The target is a MobC family plasmid mobilization relaxosome protein from Gammaproteobacteria.

Target sequence: MKNEKLEHLVTFRLSESEYAPYKAILKQTKISRSKLFRSVFITKSALIEVPAPPRPELARLVFLASKTSNNINQIARKLNNAYSTGAISEKVFIETLNNLVSIERSFTSAVDKC

Starting antibody, heavy and light variable domains: VH: QVQLQQSDAELVKPGASVKISCKASGYNSTVYEMHWVKQKPEQGLEWIGYILPLFGGIKYNEKFKGKATLTADKSSSTAYMQLNSLTSEDSAVYFCKMFAPEYWGQGTTLTVSS VL: DIVMTQSQKFMSTSLGNRVSVTCKASQNVKDYLAWFQQKPGQSPKTLIYSADSRASGVPDRFTGSGSGTDFTLTINNVQSEDLAEYFCQQSYGGLSTFGGGTKLEIK

Predicted complex (target, then binder):
């Protein structure tokens, strides 16, 4: 019945280790705790997909790509400052900027494949 | 390749404001400068300014400070120029131009007529 | 402001000839110099950037030279489609100005 009253309060407590798997699901899916646990108890199935844990080598790749992107943006900022003050030639600016864009696209592509 | 598509011609009354758009298609990059250029009939080209969305960089020709306001929407790859307090002296063709790489929009004709 | 001067407002030439358009900056702009072609009723088209680098799709007969204050656009083997106005632009220091333009006629 789609409009049944919810007349029965169920309360319980979980330890941190018992709660941890559900904490990740709640963070990723943005559903309420009430909705999650009601679906588990009533249907005897979690309709919420649990993401596979990342492989260690994949997590390392993602970290390095993120750090590299931040460094590229900082270099691009310094490059633009040097250009706007005339400290470098326009050829050097254009060549370097295009190389940085190419590097960033390569890392973004690699991360997206993960 | 990149194409810059500008908004349609505008016919407006003195004292009004207008907002001209320039949408980049064919790639998505926020590290490139988007310039705006004014051309009156039988007259030369006049540089208005540029916006660099990634770093929030904006530069104006002093002549156009207070007249022109440059903004950008990174998610749609669209740059905007708003012209305020319009007079007949603002009647011109306005171009957007990407740098670098070098691409020109088709131009937007603005006519300010009483 | 850096003033860009194109001393020749009009130039006339014949098919197959070589023509040079000059542009002079009021102060040193290094290689921050571009050349544009504009045909009647059309948007400008970039020919040369960074003083001597040809933009994509621009024929080899267009060459740029110079640095600092004196710049030249050379058109070799002039073709009928080269009937246009030619502008220089400097962008040194993040602020930009255009030359007054040179109209090329082809006899």
């Amino acid at each position: 019945m789609k409009n049944e009253k919810l007349e029965h309060l169920v309360t319980f407590r979980l330890s941190e280790s018992e709660y941890a798997p559900y904490k990740a699901i709640l963070k990723q899916t943005k559903i309420s705790r009430s909705k999650l646990f009601r679906s588990v108890f009533i249907t005897k199935s979690a309709l919420i997909e649990v993401p596979a844990p990342p492989r260690p080598e994949l997590a390392r790749l993602v970290f390095l790509a993120s750090k590299t992107s931040n460094n590229i943006n900082q270099i691009a900022r310094k490059l633009n400052n040097a250009y706007s003050t005339g400290a470098i030639s326009e050829k050097v600016f254009i060549e370097t900027l295009n190389n940085l864009v190419s590097i960033e696209r390569s890392f973004t592509s690699a991360v997206d494949k993960c | 390749q990149v194409q810059l598509q500008q908004s349609d011609a505008e016919l407006v009354k003195p004292g009004a404001s207008v907002k001209i758009s320039c949408k980049a298609s064919g790639y998505n990059s926020t590290v490139y400068e988007m310039h705006w250029v004014k051309q009156k009939p039988e007259q030369g080209l006049e540089w208005i300014g540029y916006i660099l969305p990634l770093f929030g960089g904006i530069k104006y020709n002093e002549k156009f400070k207070g007249k022109a306001t440059l903004t950008a929407d990174k998610s749609s790859s669209t740059a905007y120029m708003q012209l305020n307090s319009l007079t007949s002296e603002d009647s011109a063709v306005y171009f957007c131009k990407m740098f670098a790489p070098e691409y020109w929009g088709q131009g937007t004709t603005l006519t300010v007529s009483s | 402001d850096i003033v860009m001067t194109q001393s020749q407002k009009f130039m006339s030439t014949s098919l197959g000839n070589r023509v040079s358009v000059t542009c002079k900056a009021s102060q040193n702009v290094k290689d921050y110099l571009a050349w544009f072609q504009q045909k009647p009723g059309q948007s400008p088209k970039t020919l040369i950037y960074s003083a001597d680098s040809r933009a994509s799709g621009v024929p080899d007969r267009f060459t740029g030279s110079g640095s600092g204050t004196d710049f030249t656009l050379t058109i070799n083997n002039v073709q009928s489609e080269d009937l246009a106005e030619y502008f220089c632009q400097q962008s040194y220091g993040g602020l930009s100005t255009f030359g007054g333009g040179t109209k090329l006629e082809i006899k």

Every structure and every outcome described here is computed; none has been measured in a laboratory.

Take the starting design as the current lead, and number each chain, H: and L:, straight through from its first residue. What happens when H:F99V, in the CDR-H3 loop, is made together with L:Y49L, in the light-chain framework? The pair comes out behind in the prediction, so the current lead stays as it is. Neither version is placed on the target with any confidence, which leaves no contacts to compare. Both edits replace an aromatic ring with a smaller aliphatic side chain, and that lost surface may be part of the reason, but the trial cannot say which edit matters.

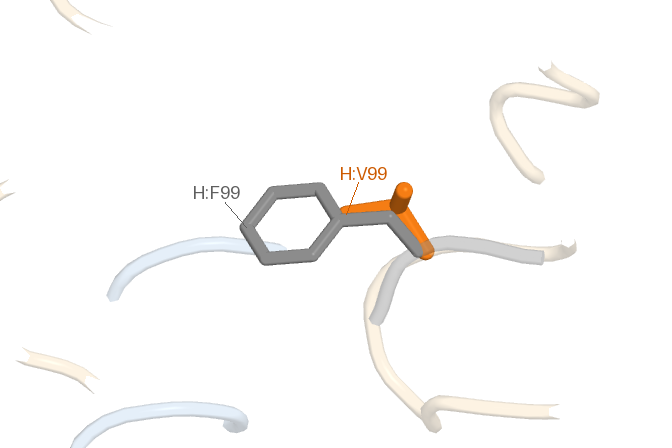
Close-up of H:F99V, with the old side chain in gray and the new one in orange, the old binder being laid onto the new pose; target residues would be blue, but none is close enough to be drawn. Each close-up shows one of several predicted models, with close polar atoms joined by dashes; the text goes by what most predictions agree on, which may be fewer bonds.

What if H:F99 becomes a small polar residue instead, as the single edit H:F99N? This is a poorer predicted binder than the current lead, which again stays. The modelled placement is still too uncertain, before and after, to yield contacts. Asparagine has neither the ring nor the greasy surface of phenylalanine, so a loss of hydrophobic character is a reasonable inference.

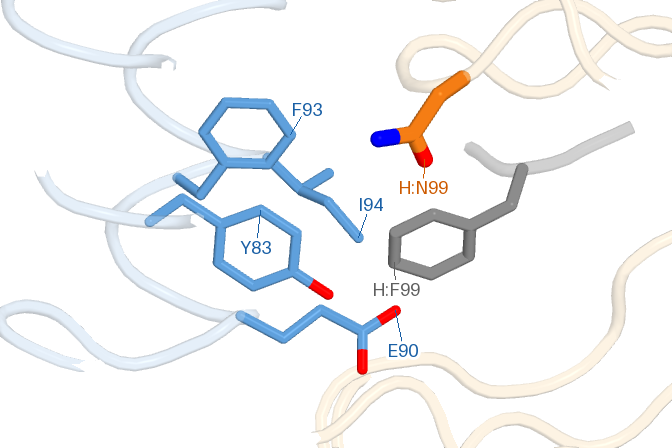
Close-up of H:F99N, with the target's Y83, E90, F93 and I94.

Now move to CDR-H2: what do H:F55Y and H:G57D do together? They are expected to enhance affinity by a large margin, and both are carried forward in a new lead. The starting design had no trustworthy placement; this one does, with H:Y55 packed against the target's R77 and H:D57 in a salt bridge with the same residue. Opposite charges attract, so the aspartate plausibly helps, but the edits arrive together and the credit cannot be divided.

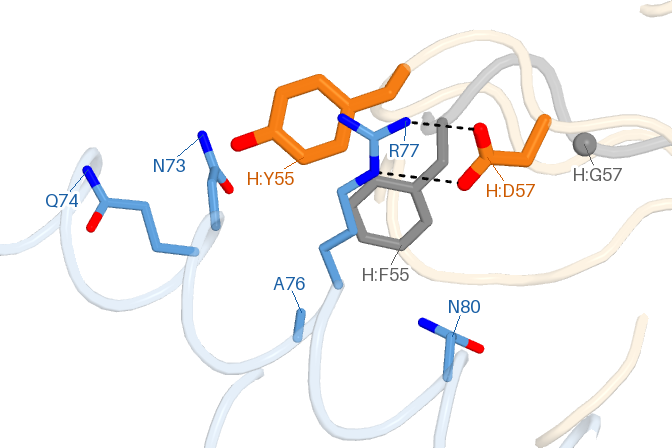
Close-up of H:F55Y and H:G57D, with the target's N73, Q74, A76, R77 and N80.

Can two neighboring glycines in CDR-L3 be given long, positively charged side chains, as L:G93R and L:G94K? The prediction sees no real difference, and the current lead is kept. Before, L:G93 only grazes the target's S84, while L:G94 shares a backbone-to-backbone hydrogen bond with it. Afterwards L:R93 packs on S84 and T85, and L:K94 packs on Y83 and S84 and hydrogen-bonds to N80. L:S50 also gains a hydrogen bond to the backbone of K91, while H:L52 loses its packing on N80. The added contacts bring no predicted gain, and the contacts alone do not show why.

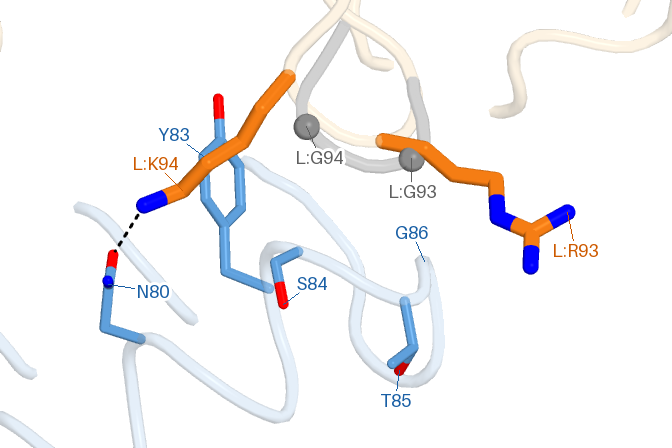
Close-up of L:G93R and L:G94K, with the target's N80, Y83, S84, T85 and G86.

What follows in CDR-H1 when H:V31L lengthens a hydrophobic side chain and H:E33Q removes a negative charge? The double edit is expected to be a stronger binder, and it becomes the current lead. H:V31 packs on the target's A76 and L97; H:L31 packs on L97 and V101. H:E33 makes only marginal contact with N80 and Y83, whereas H:Q33 hydrogen-bonds to N80. Elsewhere, the backbone hydrogen bond between L:G94 and S84 disappears. A neutral, polar glutamine seems a good match for a neutral, polar asparagine, though the trial does not separate the two edits.

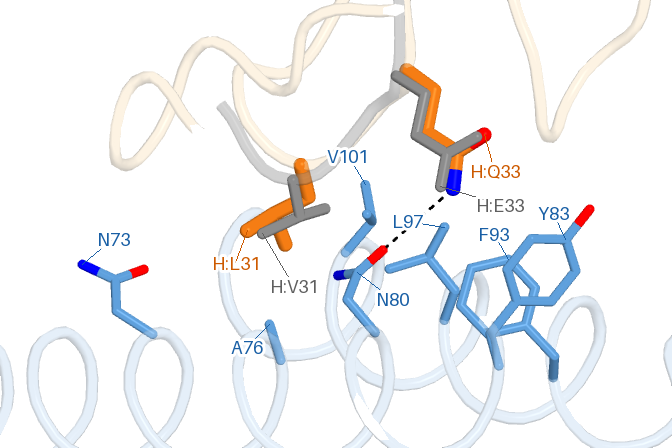
Close-up of H:V31L and H:E33Q, with the target's N73, A76, N80, Y83, F93, L97 and V101.

Back in CDR-H2, how does the polar edit H:L54Q fare in place of a greasy leucine? It comes out ahead in the prediction and is carried forward, and as a single edit it earns the credit alone. Position 54 packs on the target's N73 both before and after, so the list of partners barely explains the gain. Next to it, H:Y55 picks up a hydrogen bond to the backbone of R77. The likeliest inference is that glutamine suits polar N73 better than leucine does.

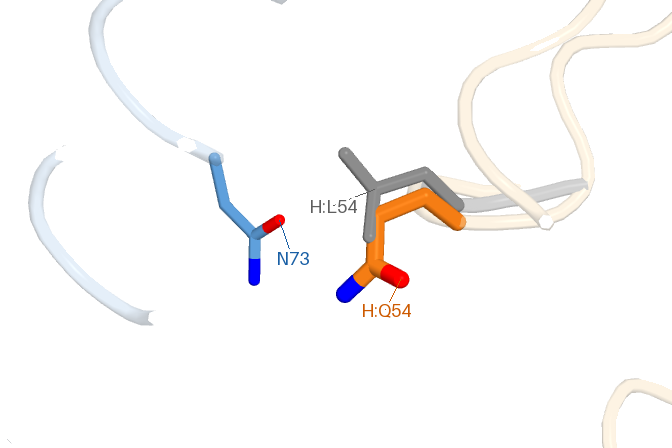
Close-up of H:L54Q, with the target's N73.

Suppose one aromatic is removed and another enlarged, by H:Y55V in CDR-H2 and H:F99W in CDR-H3: what then? The pair is expected to reduce affinity, and the current lead stands. H:Y55 packs on the target's N73 and R77 and hydrogen-bonds to their backbones. H:V55 still packs on both, but its side chain cannot hydrogen-bond; only its own backbone now bonds to R77. At 99, phenylalanine packs on Y83, E90, F93 and I94, and tryptophan loses Y83. H:Q54 also lets go of N73, while H:Y50 gains a hydrogen bond to N80 and H:L31 shifts from A76 toward I72 and L100. Changes in side-chain size may be to blame, but at which position remains open.

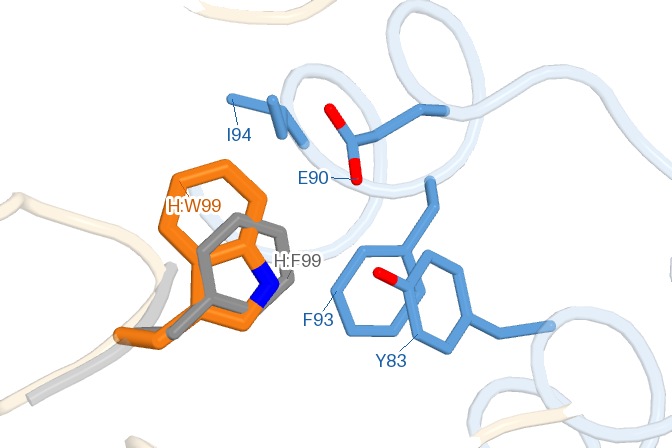
Close-up of H:F99W, with the target's Y83, E90, F93 and I94.

On the light chain, does CDR-L1 need its lysine, or will L:K30N do? The predicted affinity is essentially unchanged, so the lead is not replaced. L:K30 hydrogen-bonds to the backbone of the target's G86; the shorter L:N30 only grazes that residue. The inference is that this bond contributes little.

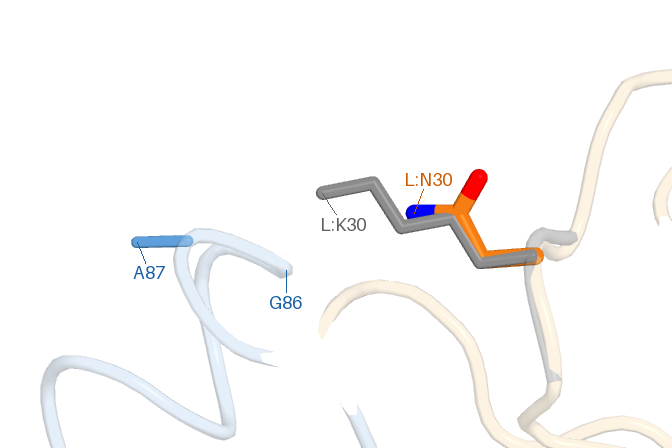
Close-up of L:K30N, with the target's G86 and A87.

How does the binder respond when H:G26R adds a charge in CDR-H1 while H:Y55F strips a hydroxyl from CDR-H2? It holds level with the current lead, which is retained. H:G26 lies at the fringe of the target's R105, and H:R26 finds no lasting partner, perhaps because like charges repel. H:F55 gives up the hydrogen bonds to the backbones of N73 and R77, yet packs on N73, A76 and R77. Nearby, H:Y32 gains a hydrogen bond to N98 and H:Y27 loses its packing on R105.

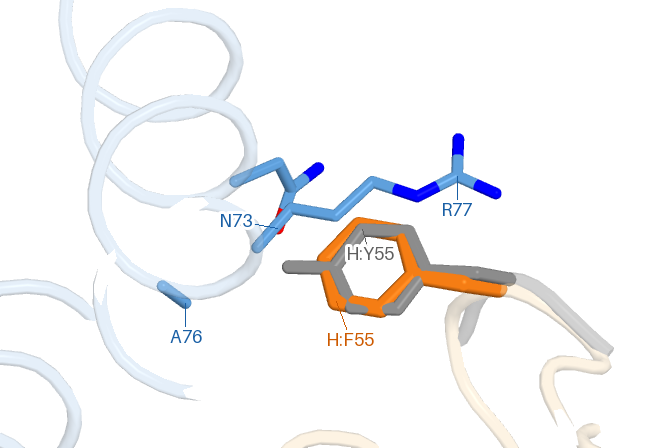
Close-up of H:Y55F, with the target's N73, A76 and R77.

And H:Y55F by itself, with H:G26 left alone? Once more the prediction is a near tie, and the current lead stays. The same exchange appears: the hydrogen bonds to the backbones of N73 and R77 go, and packing on A76 is added to that on N73 and R77. Since the ring is kept and the hydroxyl is not, the ring is probably the more useful part of this side chain.

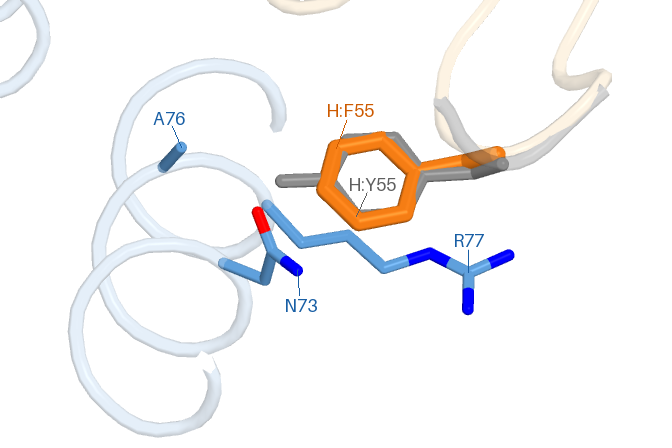
Close-up of H:Y55F as a single edit, with the target's N73, A76 and R77.

What if H:G26D puts an acid into CDR-H1 while L:D31W takes one out of CDR-L1? This trial gives a far weaker predicted binder, and the current lead is untouched. In the lead, H:G26 sits at the edge of the target's R105, while L:D31 packs on S89 and E90 and hydrogen-bonds to the backbones of E90 and K91. The edited design has no reliable placement, so its contacts cannot be read. Tryptophan is much bulkier than aspartate and carries no charge, which may well disrupt this site, but H:G26D could share the blame.

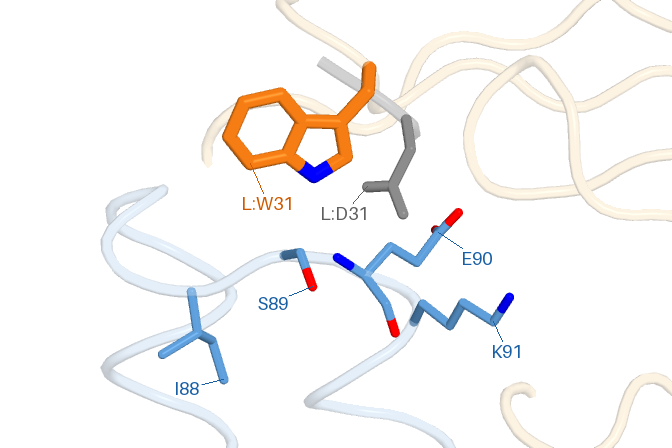
Close-up of L:D31W, with the target's I88, S89, E90 and K91.

Is the light chain sensitive to L:Y49F, which removes a framework hydroxyl, combined with L:G93N in CDR-L3? Apparently not: the two designs are predicted to bind about equally well, and the lead is unchanged. Position 49 packs on the target's I94 with either residue, as expected if the shared ring does the work. Position 93 stays at the margin of Y83, S84, T85 and G86, glycine or asparagine alike.

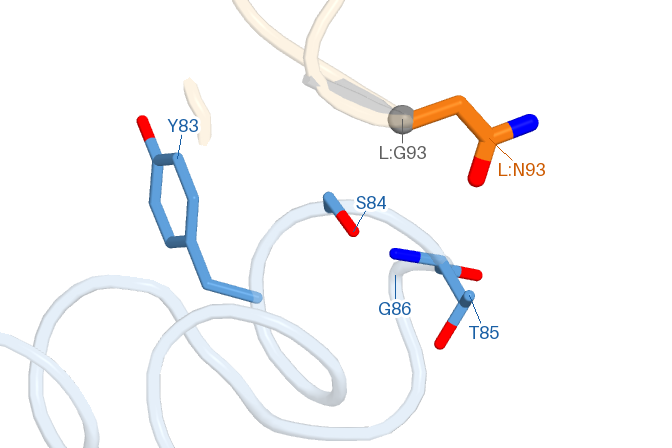
Close-up of L:G93N, with the target's Y83, S84, T85 and G86.

What becomes of two small serines when H:S29I enlarges one in CDR-H1 and L:S50G trims the other in CDR-L2? Together they make a poorer predicted binder, so neither is kept. H:S29 packs on the target's V101, but H:I29 has no stable contact. L:S50 hydrogen-bonds to E90 and packs on K91; L:G50 merely skims both. H:N28 loses its backbone hydrogen bond to R105 and H:L31 trades A76 for N73, while H:Y32 gains a hydrogen bond to N98. Glycine has no side chain to bond with, a likely factor, though the isoleucine may matter too.

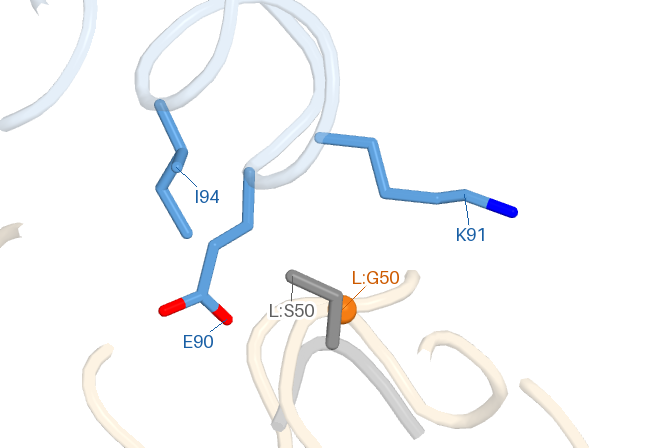
Close-up of L:S50G, with the target's E90, K91 and I94.

How much rests on the acid in CDR-L2, tested alone by L:D52S? Very little, it seems: the prediction stays level, and so does the lead. L:D52 forms a salt bridge with the target's K91, and L:S52 makes no lasting contact. This charge pair therefore appears to add little to the modelled binding.

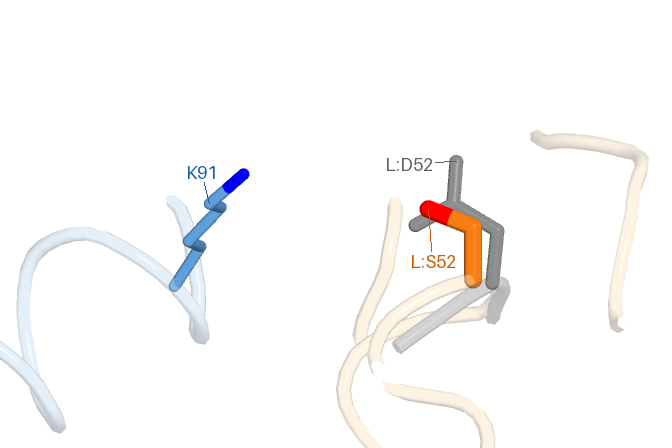
Close-up of L:D52S, with the target's K91.

What if L:D31A cuts the CDR-L1 acid down to a methyl group while L:Y92D puts an acid into CDR-L3? The combination is expected to be a weaker binder, and the current lead remains. L:D31 gives up its packing on the target's S89 and its hydrogen bonds to the backbones of E90 and K91, leaving L:A31 a faint touch on E90. L:Y92 packs on G86, which L:D92 scarcely reaches, and L:Y32 loses a hydrogen bond to the backbone of Y83. Alanine cannot replace aspartate's hydrogen bonds, a probable cause, but L:Y92D is not excluded.

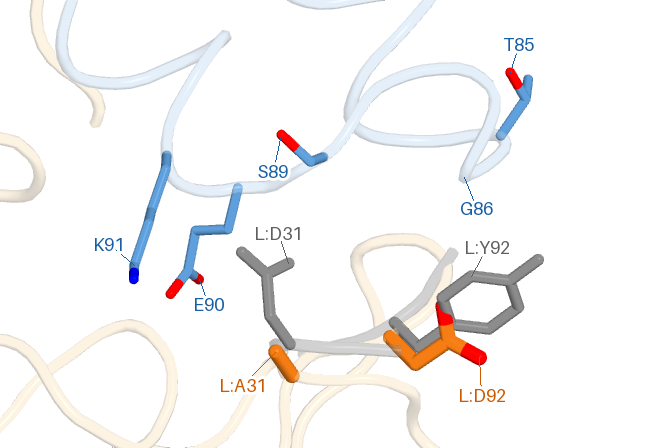
Close-up of L:D31A and L:Y92D, with the target's T85, G86, S89, E90 and K91.

The best design overall is the one completed by H:L54Q, which also carries H:F55Y, H:G57D, H:V31L and H:E33Q. It is predicted to bind far better than the start, on an interface modelled with moderate confidence.

Final design: VH: QVQLQQSDAELVKPGASVKISCKASGYNSTLYQMHWVKQKPEQGLEWIGYILPQYGDIKYNEKFKGKATLTADKSSSTAYMQLNSLTSEDSAVYFCKMFAPEYWGQGTTLTVSS VL: DIVMTQSQKFMSTSLGNRVSVTCKASQNVKDYLAWFQQKPGQSPKTLIYSADSRASGVPDRFTGSGSGTDFTLTINNVQSEDLAEYFCQQSYGGLSTFGGGTKLEIK

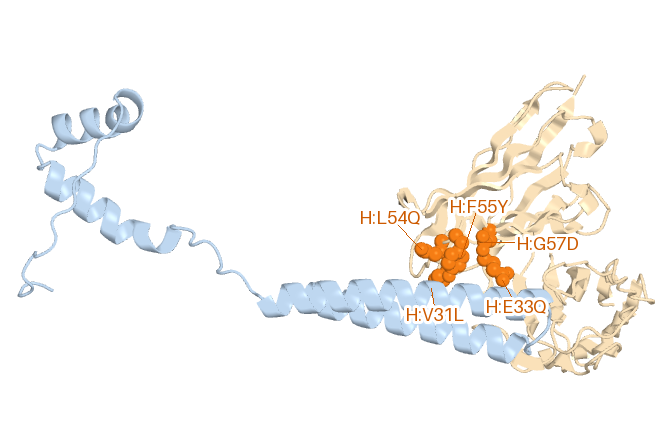
The whole final complex, with the target in pale blue, the binder in pale orange and the side chains that differ from the start as orange spheres.

So what does this target want from a binder? Around N73 and R77, the predictions favor glutamine at H:54, an aromatic ring at H:55, where tyrosine and phenylalanine do equally well, and probably an acid at H:57, though that was tried only alongside H:F55Y. In CDR-H1 they favor leucine at H:31 facing the hydrophobic patch and glutamine at H:33 facing N80, credited as a pair. Phenylalanine at H:99 is best kept against Y83, E90, F93 and I94: asparagine falls behind alone, and valine and tryptophan do so in company. On the light chain, aspartate at L:31 looks valuable near E90 and K91, since both replacements lose ground, each beside another edit. Serine at L:50 and tyrosine at L:92 deserve caution for the same reason. L:30 and L:52 tolerate change, and longer side chains at L:93 and L:94 add contacts without predicted benefit. Above all, avoid trading away the ring at H:99 or the acid at L:31 for a contact that merely looks plausible.